The starting design was a 120-residue nanobody set against the Arabidopsis thaliana protein PLASTID MOVEMENT IMPAIRED 1 (PMI1), with CDR2 and the framework after it lying along one of the target's strands.

Target sequence: LVRIGMQKLSCLLSVEVVAAQNLPASMNGLRLGVCVRKKETKDGAVQTMPCRVSQGSADFEETLFIKCHVYYSPANGKGSPAKFEARPFLFYLFAVDAKELEFGRHVVDLSELIQESVEKMNYEGARVRQWDMNWGLSGKAKGGELALKLGFQI

Starting design: EVQLVESGGGLVQPGGSLRLSCAASGFTFSSEYWIGWVRRAPGKGEELVARISGSGDSTSYADSVKGRFTISADISKNTAYLQMNSLRVEDTAVYYCARDSGELYSFDYWGQGTLVTVSS

This is the structural model for those sequences.
């Protein structure tokens, strides 16, 4: 249960929820939200305020900030890089007034974003601080997309 | 009886700062509730400004204010704050403190509102 030899990294995950776009006309008038959850705590679930679909788009324009922790094993002197324990987050669009509707689920592992940022700094000297996501939706929203921008701070 | 009382509104020049307070009574800040600031400009509907979980672990901001406004809470004083920096004329509105009931889709209690006017 104890993570022997690992260190704790405090992170702030940022989720800029831009829009759900190219939605079928049948969805106009629905109130949509975007939920971001971590699997390990009840209070890790965060949602946008509802946004009503108009002309095939729900323009959220809201950024969520979520405190979290990632455990890692430090780099060693034999050339092994730092290794980060998985920290997956679940993202999904939902309809506030029709919660039975499913539009797909998406997973992003924060440890992989941190690892990519570390590698880019080490090998290229570049800081990677934002990941633009454009995810295809399913179910009633098939053909539409969810646009997000992800980032983190230490 | 749940009550939310806003204070700190006023007249300020563009580029200036204000700090709004929302003193809560009749409940204690906890992970069950979110506290939000919502504003209403003349002739416009309600716009979410910012929200904070009662534990303080999560926040959200409308992108129009992100980077300029900071929401915070002092649990020992049962009070939420909105620090507003780099104010613009379009931030002029009545600002309401509101409690999200744990069903994150509506606010169940509202304060009286405090007027913020940004004008040169």

All structures and binding effects here were computed, not measured. Numbering is sequential along each chain, without an antibody scheme.

Binder residues D57, T59, Y61 and D63 paired backbone to backbone with target K67, F65, T63 and E61, and binder R51 formed a salt bridge with target E62. From CDR3, Y105 lay on a largely hydrophobic target patch around P50, F94 and V96.

The first candidate combined G56D, Y105D and F107Y. G56 had grazed target K67, Y105 had covered the patch and hydrogen-bonded to target Q47, and F107 had rested on target M49. The swaps rendered the binder far less potent in the prediction, and the start remained the running best. No reliable pose emerged. A carboxylate on hydrophobic surface was a plausible cause, though not an isolated one.

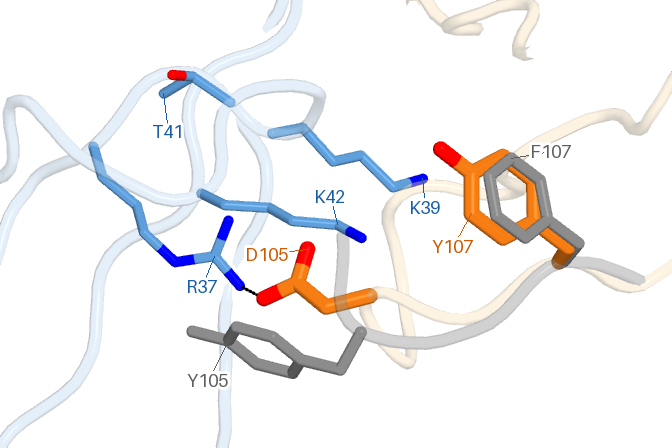
Y105D and F107Y near target R37, K39, T41 and K42, with the old binder laid onto the new pose (old side chains gray, new orange, target blue). In every panel, a dashed line is a polar contact in that particular model; the text goes by what most predictions agree on, which may be fewer bonds.

Next came D63N, G102P, Y105W and S106E. D63 had sat against target E16, E61 and E62, Y105 had occupied the patch, and the others had no steady contact. The change seemed to help predicted binding and became the running best. N63 hydrogen-bonded to target E16, E61 and T63, W105 spread onto target G33, T48 and M49, and P102 and E106 only brushed the surface. Relief of charge repulsion at position 63 probably contributed.

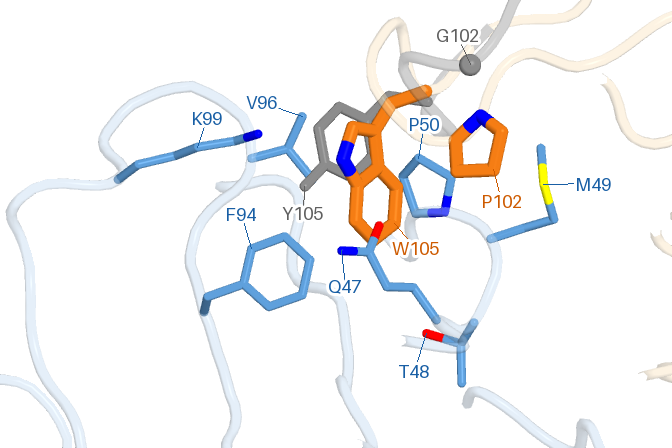
Y105W and G102P with target Q47, M49, P50, F94 and V96.

D57Q, P102V and W105M altered residues that had, respectively, paired with target K67, grazed target Q47 and covered the patch. The binder ended up binding about as well in the model, and the swaps were dropped. Q57 kept the backbone pairing, and M105 still reached target Q47, P50, F94 and V96, suggesting that a flexible hydrophobic side chain could stand in for a ring.

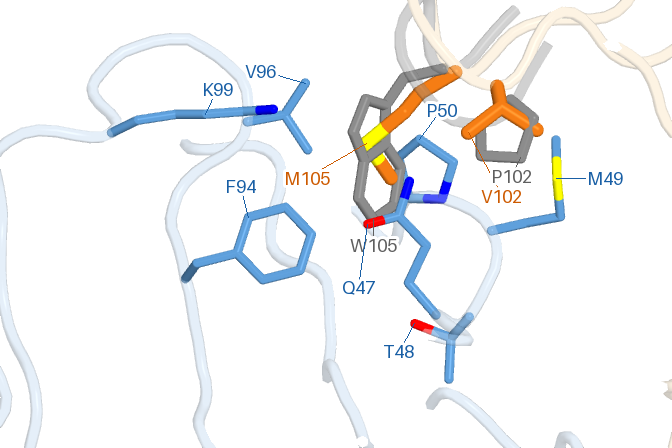
W105M and P102V with target Q47, P50, F94 and V96.

Another candidate carried T59V, P102F and E106Q. T59 had paired with target F65, while P102 and E106 had skimmed target Q47 and R31. The modelled binder was no more or less sticky, so the running best stood. V59 and F102 leaned on target F65 and Q47, but binder W34 left target V46, so gains and losses may have cancelled.

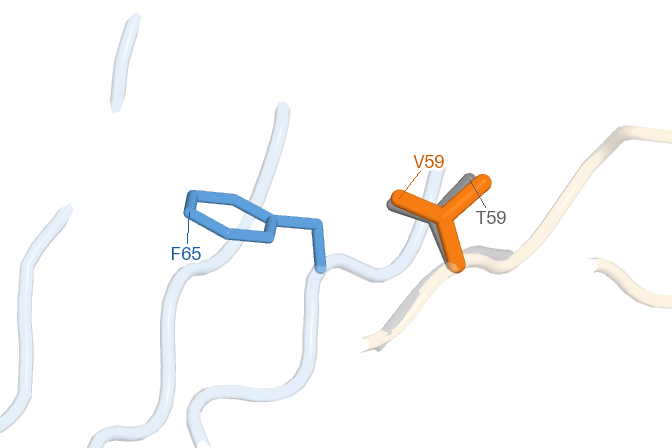
T59V beside target F65.

N63S, W105Y and E106S replaced the amide among the target's glutamates, the indole on the patch and the acid near target R31. Introducing them raised predicted binding slightly, and all were carried forward. S63 bonded only to target E61, Y105 covered the patch and hydrogen-bonded to target K99, and S106 grazed target M49. The small gain could not be assigned to any one swap.

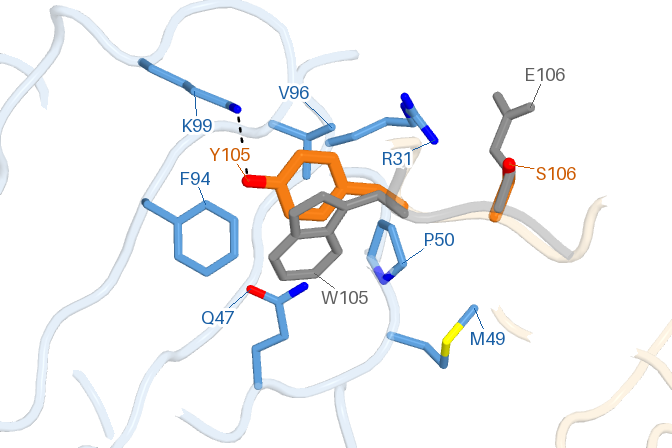
W105Y and E106S with target R31, Q47, M49, F94 and K99.

S63N was then paired with K66S. S63 had held target E61, and K66 had formed a salt bridge with target E16 while touching T63 and F65. The pair left the binder presumably on par with the running best in computed binding, and was not kept. N63 regained bonds to target E16 and T63 while S66 lost contact, possibly an even trade.

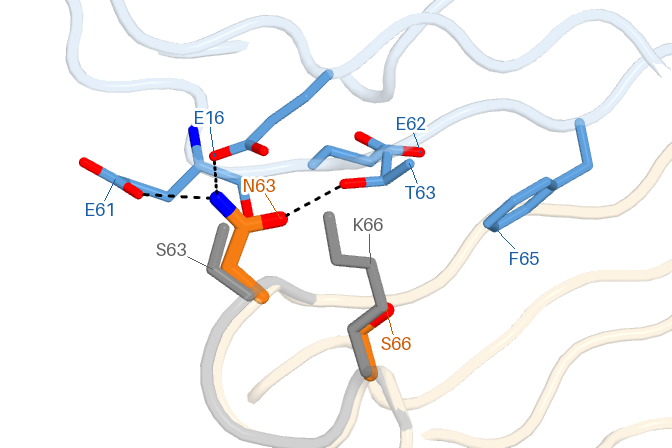
S63N and K66S with target E16, E61, T63 and F65.

E32N changed a CDR1 residue with no lasting target contact. It rendered the binder neither more nor less potent in the prediction and was set aside. N32 also stayed clear of the target, which probably explained the indifference.

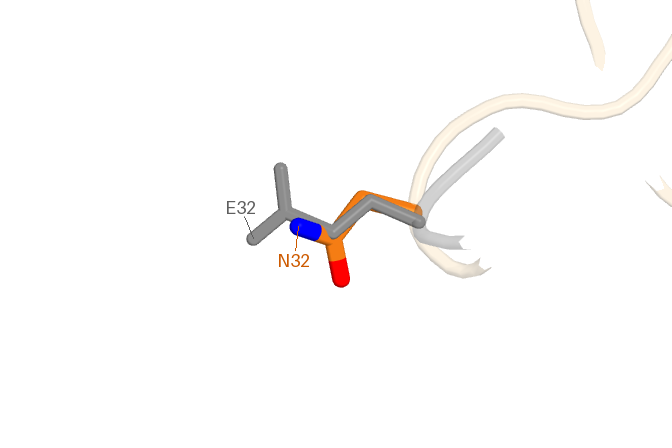
E32N, with no target residue close enough to draw.

D57E, S58W and T59R rewrote a CDR2 stretch where D57 and T59 had paired with the target strand and S58 had touched target V46. The change seemed to hurt predicted binding badly and was discarded. The binder could not be placed with confidence. Several larger side chains in a row may have disrupted the strand pairing.

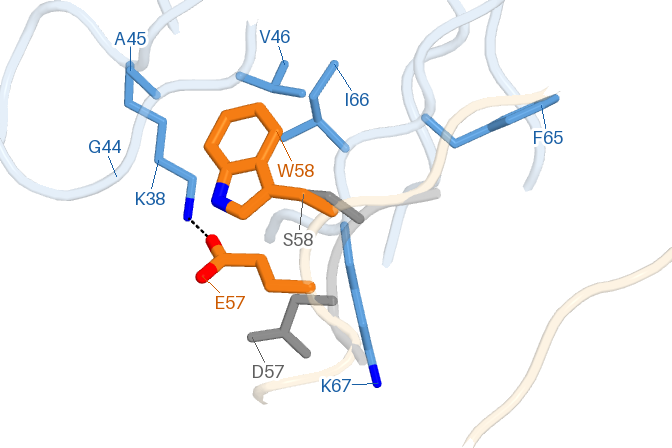
S58W and D57E with target K38, V46, F65, I66 and K67.

The next candidate joined S63N to E103Y and L104E; of the old residues, only S63 had engaged the target, at E61. The binder ended up with about the same computed binding, and nothing was adopted. N63 again bonded to target E16, E61 and T63, while Y103 found no partner and E104 merely grazed target R31. The contacts did not explain why the added bonds brought no gain.

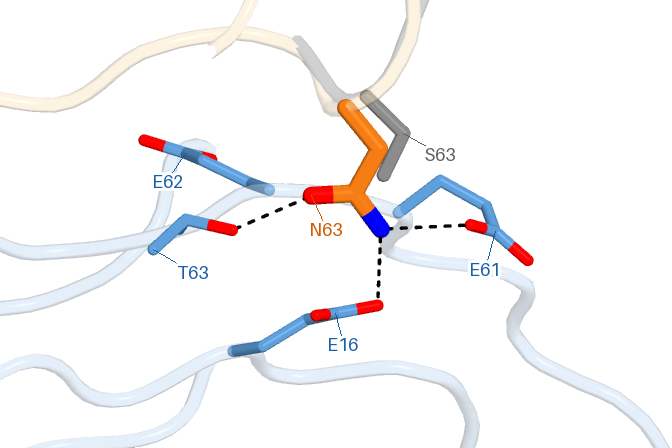
S63N with target E16, E61, E62 and T63.

K66A, on its own, removed the lysine that had reached target E16, T63 and F65. The binder was predicted to be just as sticky, and the running best kept K66. A66 scarcely reached target T63, so the salt bridge appeared dispensable, as solvent-exposed ones often are.

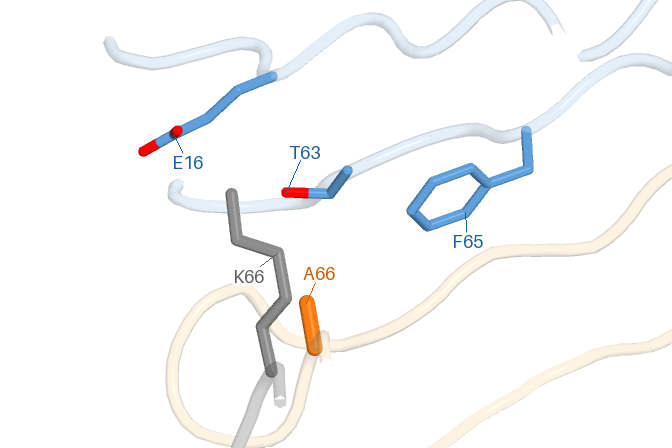
K66A with target E16, T63 and F65.

S63N was also tried alone, replacing the serine bonded to target E61. Introducing it raised predicted binding and gave a new running best. N63 hydrogen-bonded to target E16, E61 and T63 and lay against E62. The amide likely suited this acidic corner because it reached farther than serine and donated hydrogen bonds without aspartate's charge. Its companions in the earlier level results may have masked that benefit.

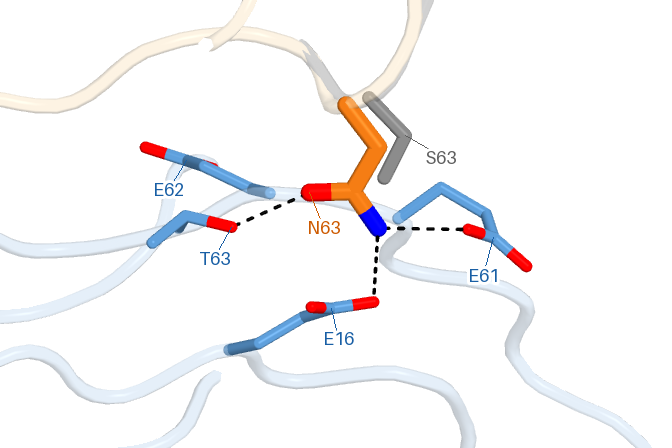
S63N among target E16, E61, E62 and T63.

S58Y and L104E followed, where S58 had touched target V46 and L104 had no steady partner. In terms of predicted binding, they put the binder on par with the running best and were not retained. Y58 lay across target K38, G44, V46 and I66 and bonded to the backbone of target D43, while E104 stayed free. Covering more surface was apparently not enough.

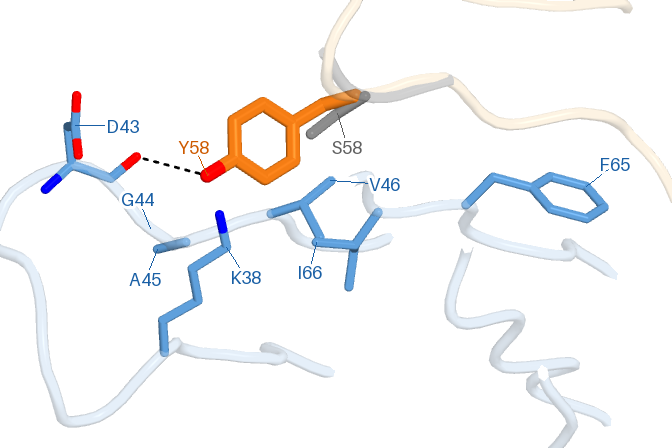
S58Y with target K38, D43, G44, V46 and I66.

E32R with S58Y changed the free CDR1 glutamate and the serine on target V46. The pair rendered the binder less potent in the model and was rejected. Y58 settled on target G44, V46 and I66, and R32 made no steady contact, leaving the loss unexplained at the interface. Since Y58 and N32 had been tolerated, an indirect effect of the arginine was possible.

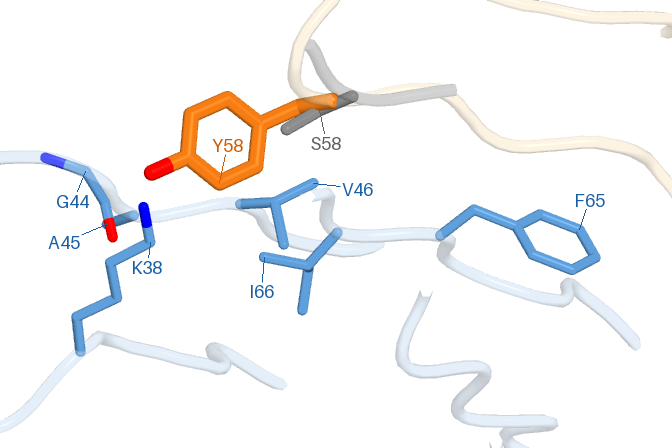
S58Y with target G44, V46 and I66.

D57Y came with Y105D. D57 had paired with target K67, and Y105 had covered target Q47, P50, F94, V96 and K99. The change seemed to hurt computed binding severely, and the running best stood. Y57 preserved the pairing, but D105 retained only target P50 and V96. Both candidates carrying Y105D had fallen sharply, suggesting that a short, charged side chain suited the patch poorly, although it was never tested alone.

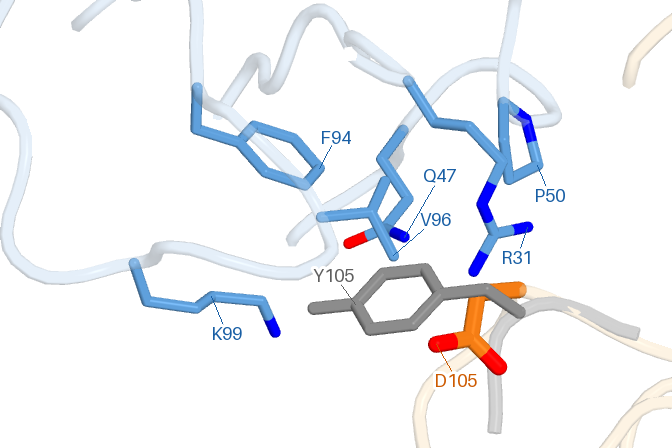
Y105D with target Q47, P50, F94, V96 and K99.

S58Y and K66A together replaced the serine on target V46 and the lysine bridging to target E16. The binder ended up binding about as well as before in the prediction, and the pair was not adopted. Y58 covered target G44, A45, V46 and I66, while A66 just brushed target T63. Both swaps looked merely tolerated.

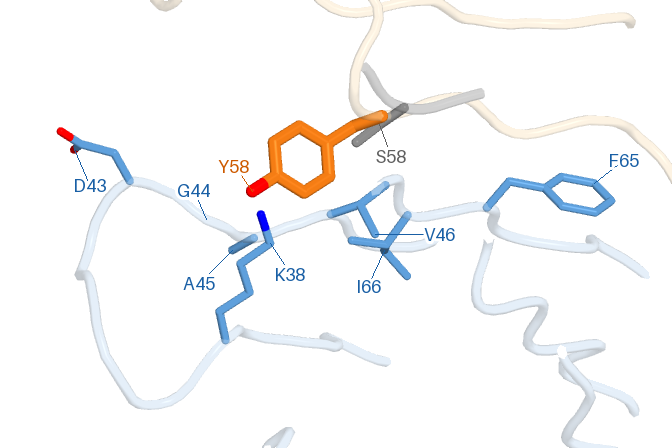
S58Y with target G44, A45, V46 and I66.

S58Y and K66A were then combined with D100Y. Alongside the same old contacts at 58 and 66, D100 had lightly touched target M49. The swaps rendered the modelled binder stickier, and it became the running best. Y58 and A66 sat as in the preceding candidate, and Y100 now rested against target M49. Only D100Y separated those candidates, so it earned the credit in this background, probably because a ring suited methionine better than a carboxylate did.

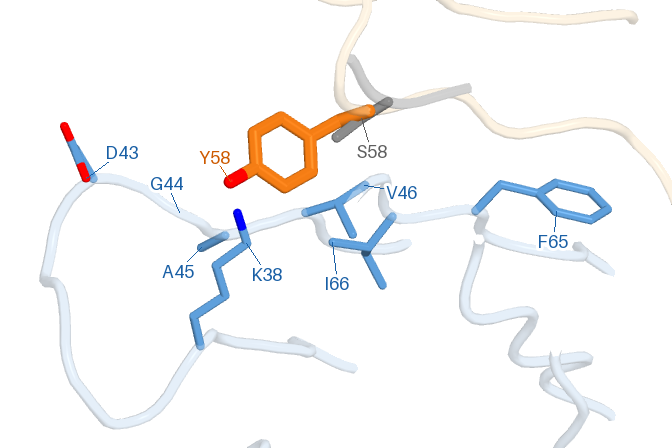
S58Y beside target G44, A45, V46 and I66.

That candidate was the overall best. It differed from the start by S58Y, D63N, K66A, D100Y and G102P, and was predicted to bind far better, with a confidently modelled interface.

Final design: EVQLVESGGGLVQPGGSLRLSCAASGFTFSSEYWIGWVRRAPGKGEELVARISGSGDYTSYANSVAGRFTISADISKNTAYLQMNSLRVEDTAVYYCARYSPELYSFDYWGQGTLVTVSS

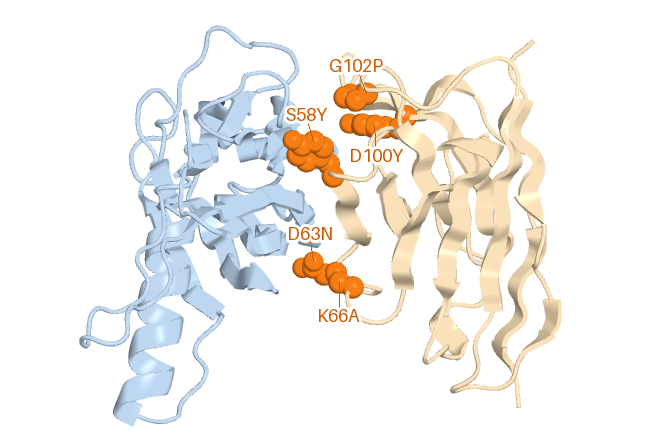
The whole final complex, with the target pale blue, the binder pale orange and side chains that differ from the start as orange spheres.

The predictions favored a binder that kept its backbone at 57, 59, 61 and 63 paired with the target's E61 to K67 strand, with binder R51 bridging to target E62 alongside. At binder position 63 they favored asparagine, a neutral hydrogen-bond donor among the target's glutamates. In CDR3 they favored tyrosine at 100 against target M49, which binder F107 also touched, and a large aromatic or hydrophobic side chain at 105 over target P50, F94 and V96. Binder position 58 accepted tyrosine and 66 did without lysine, neither with a clear gain. The things to avoid, each inferred from combined swaps, were aspartate at 105, simultaneous bulky replacements across 57 to 59 and, more tentatively, arginine at 32.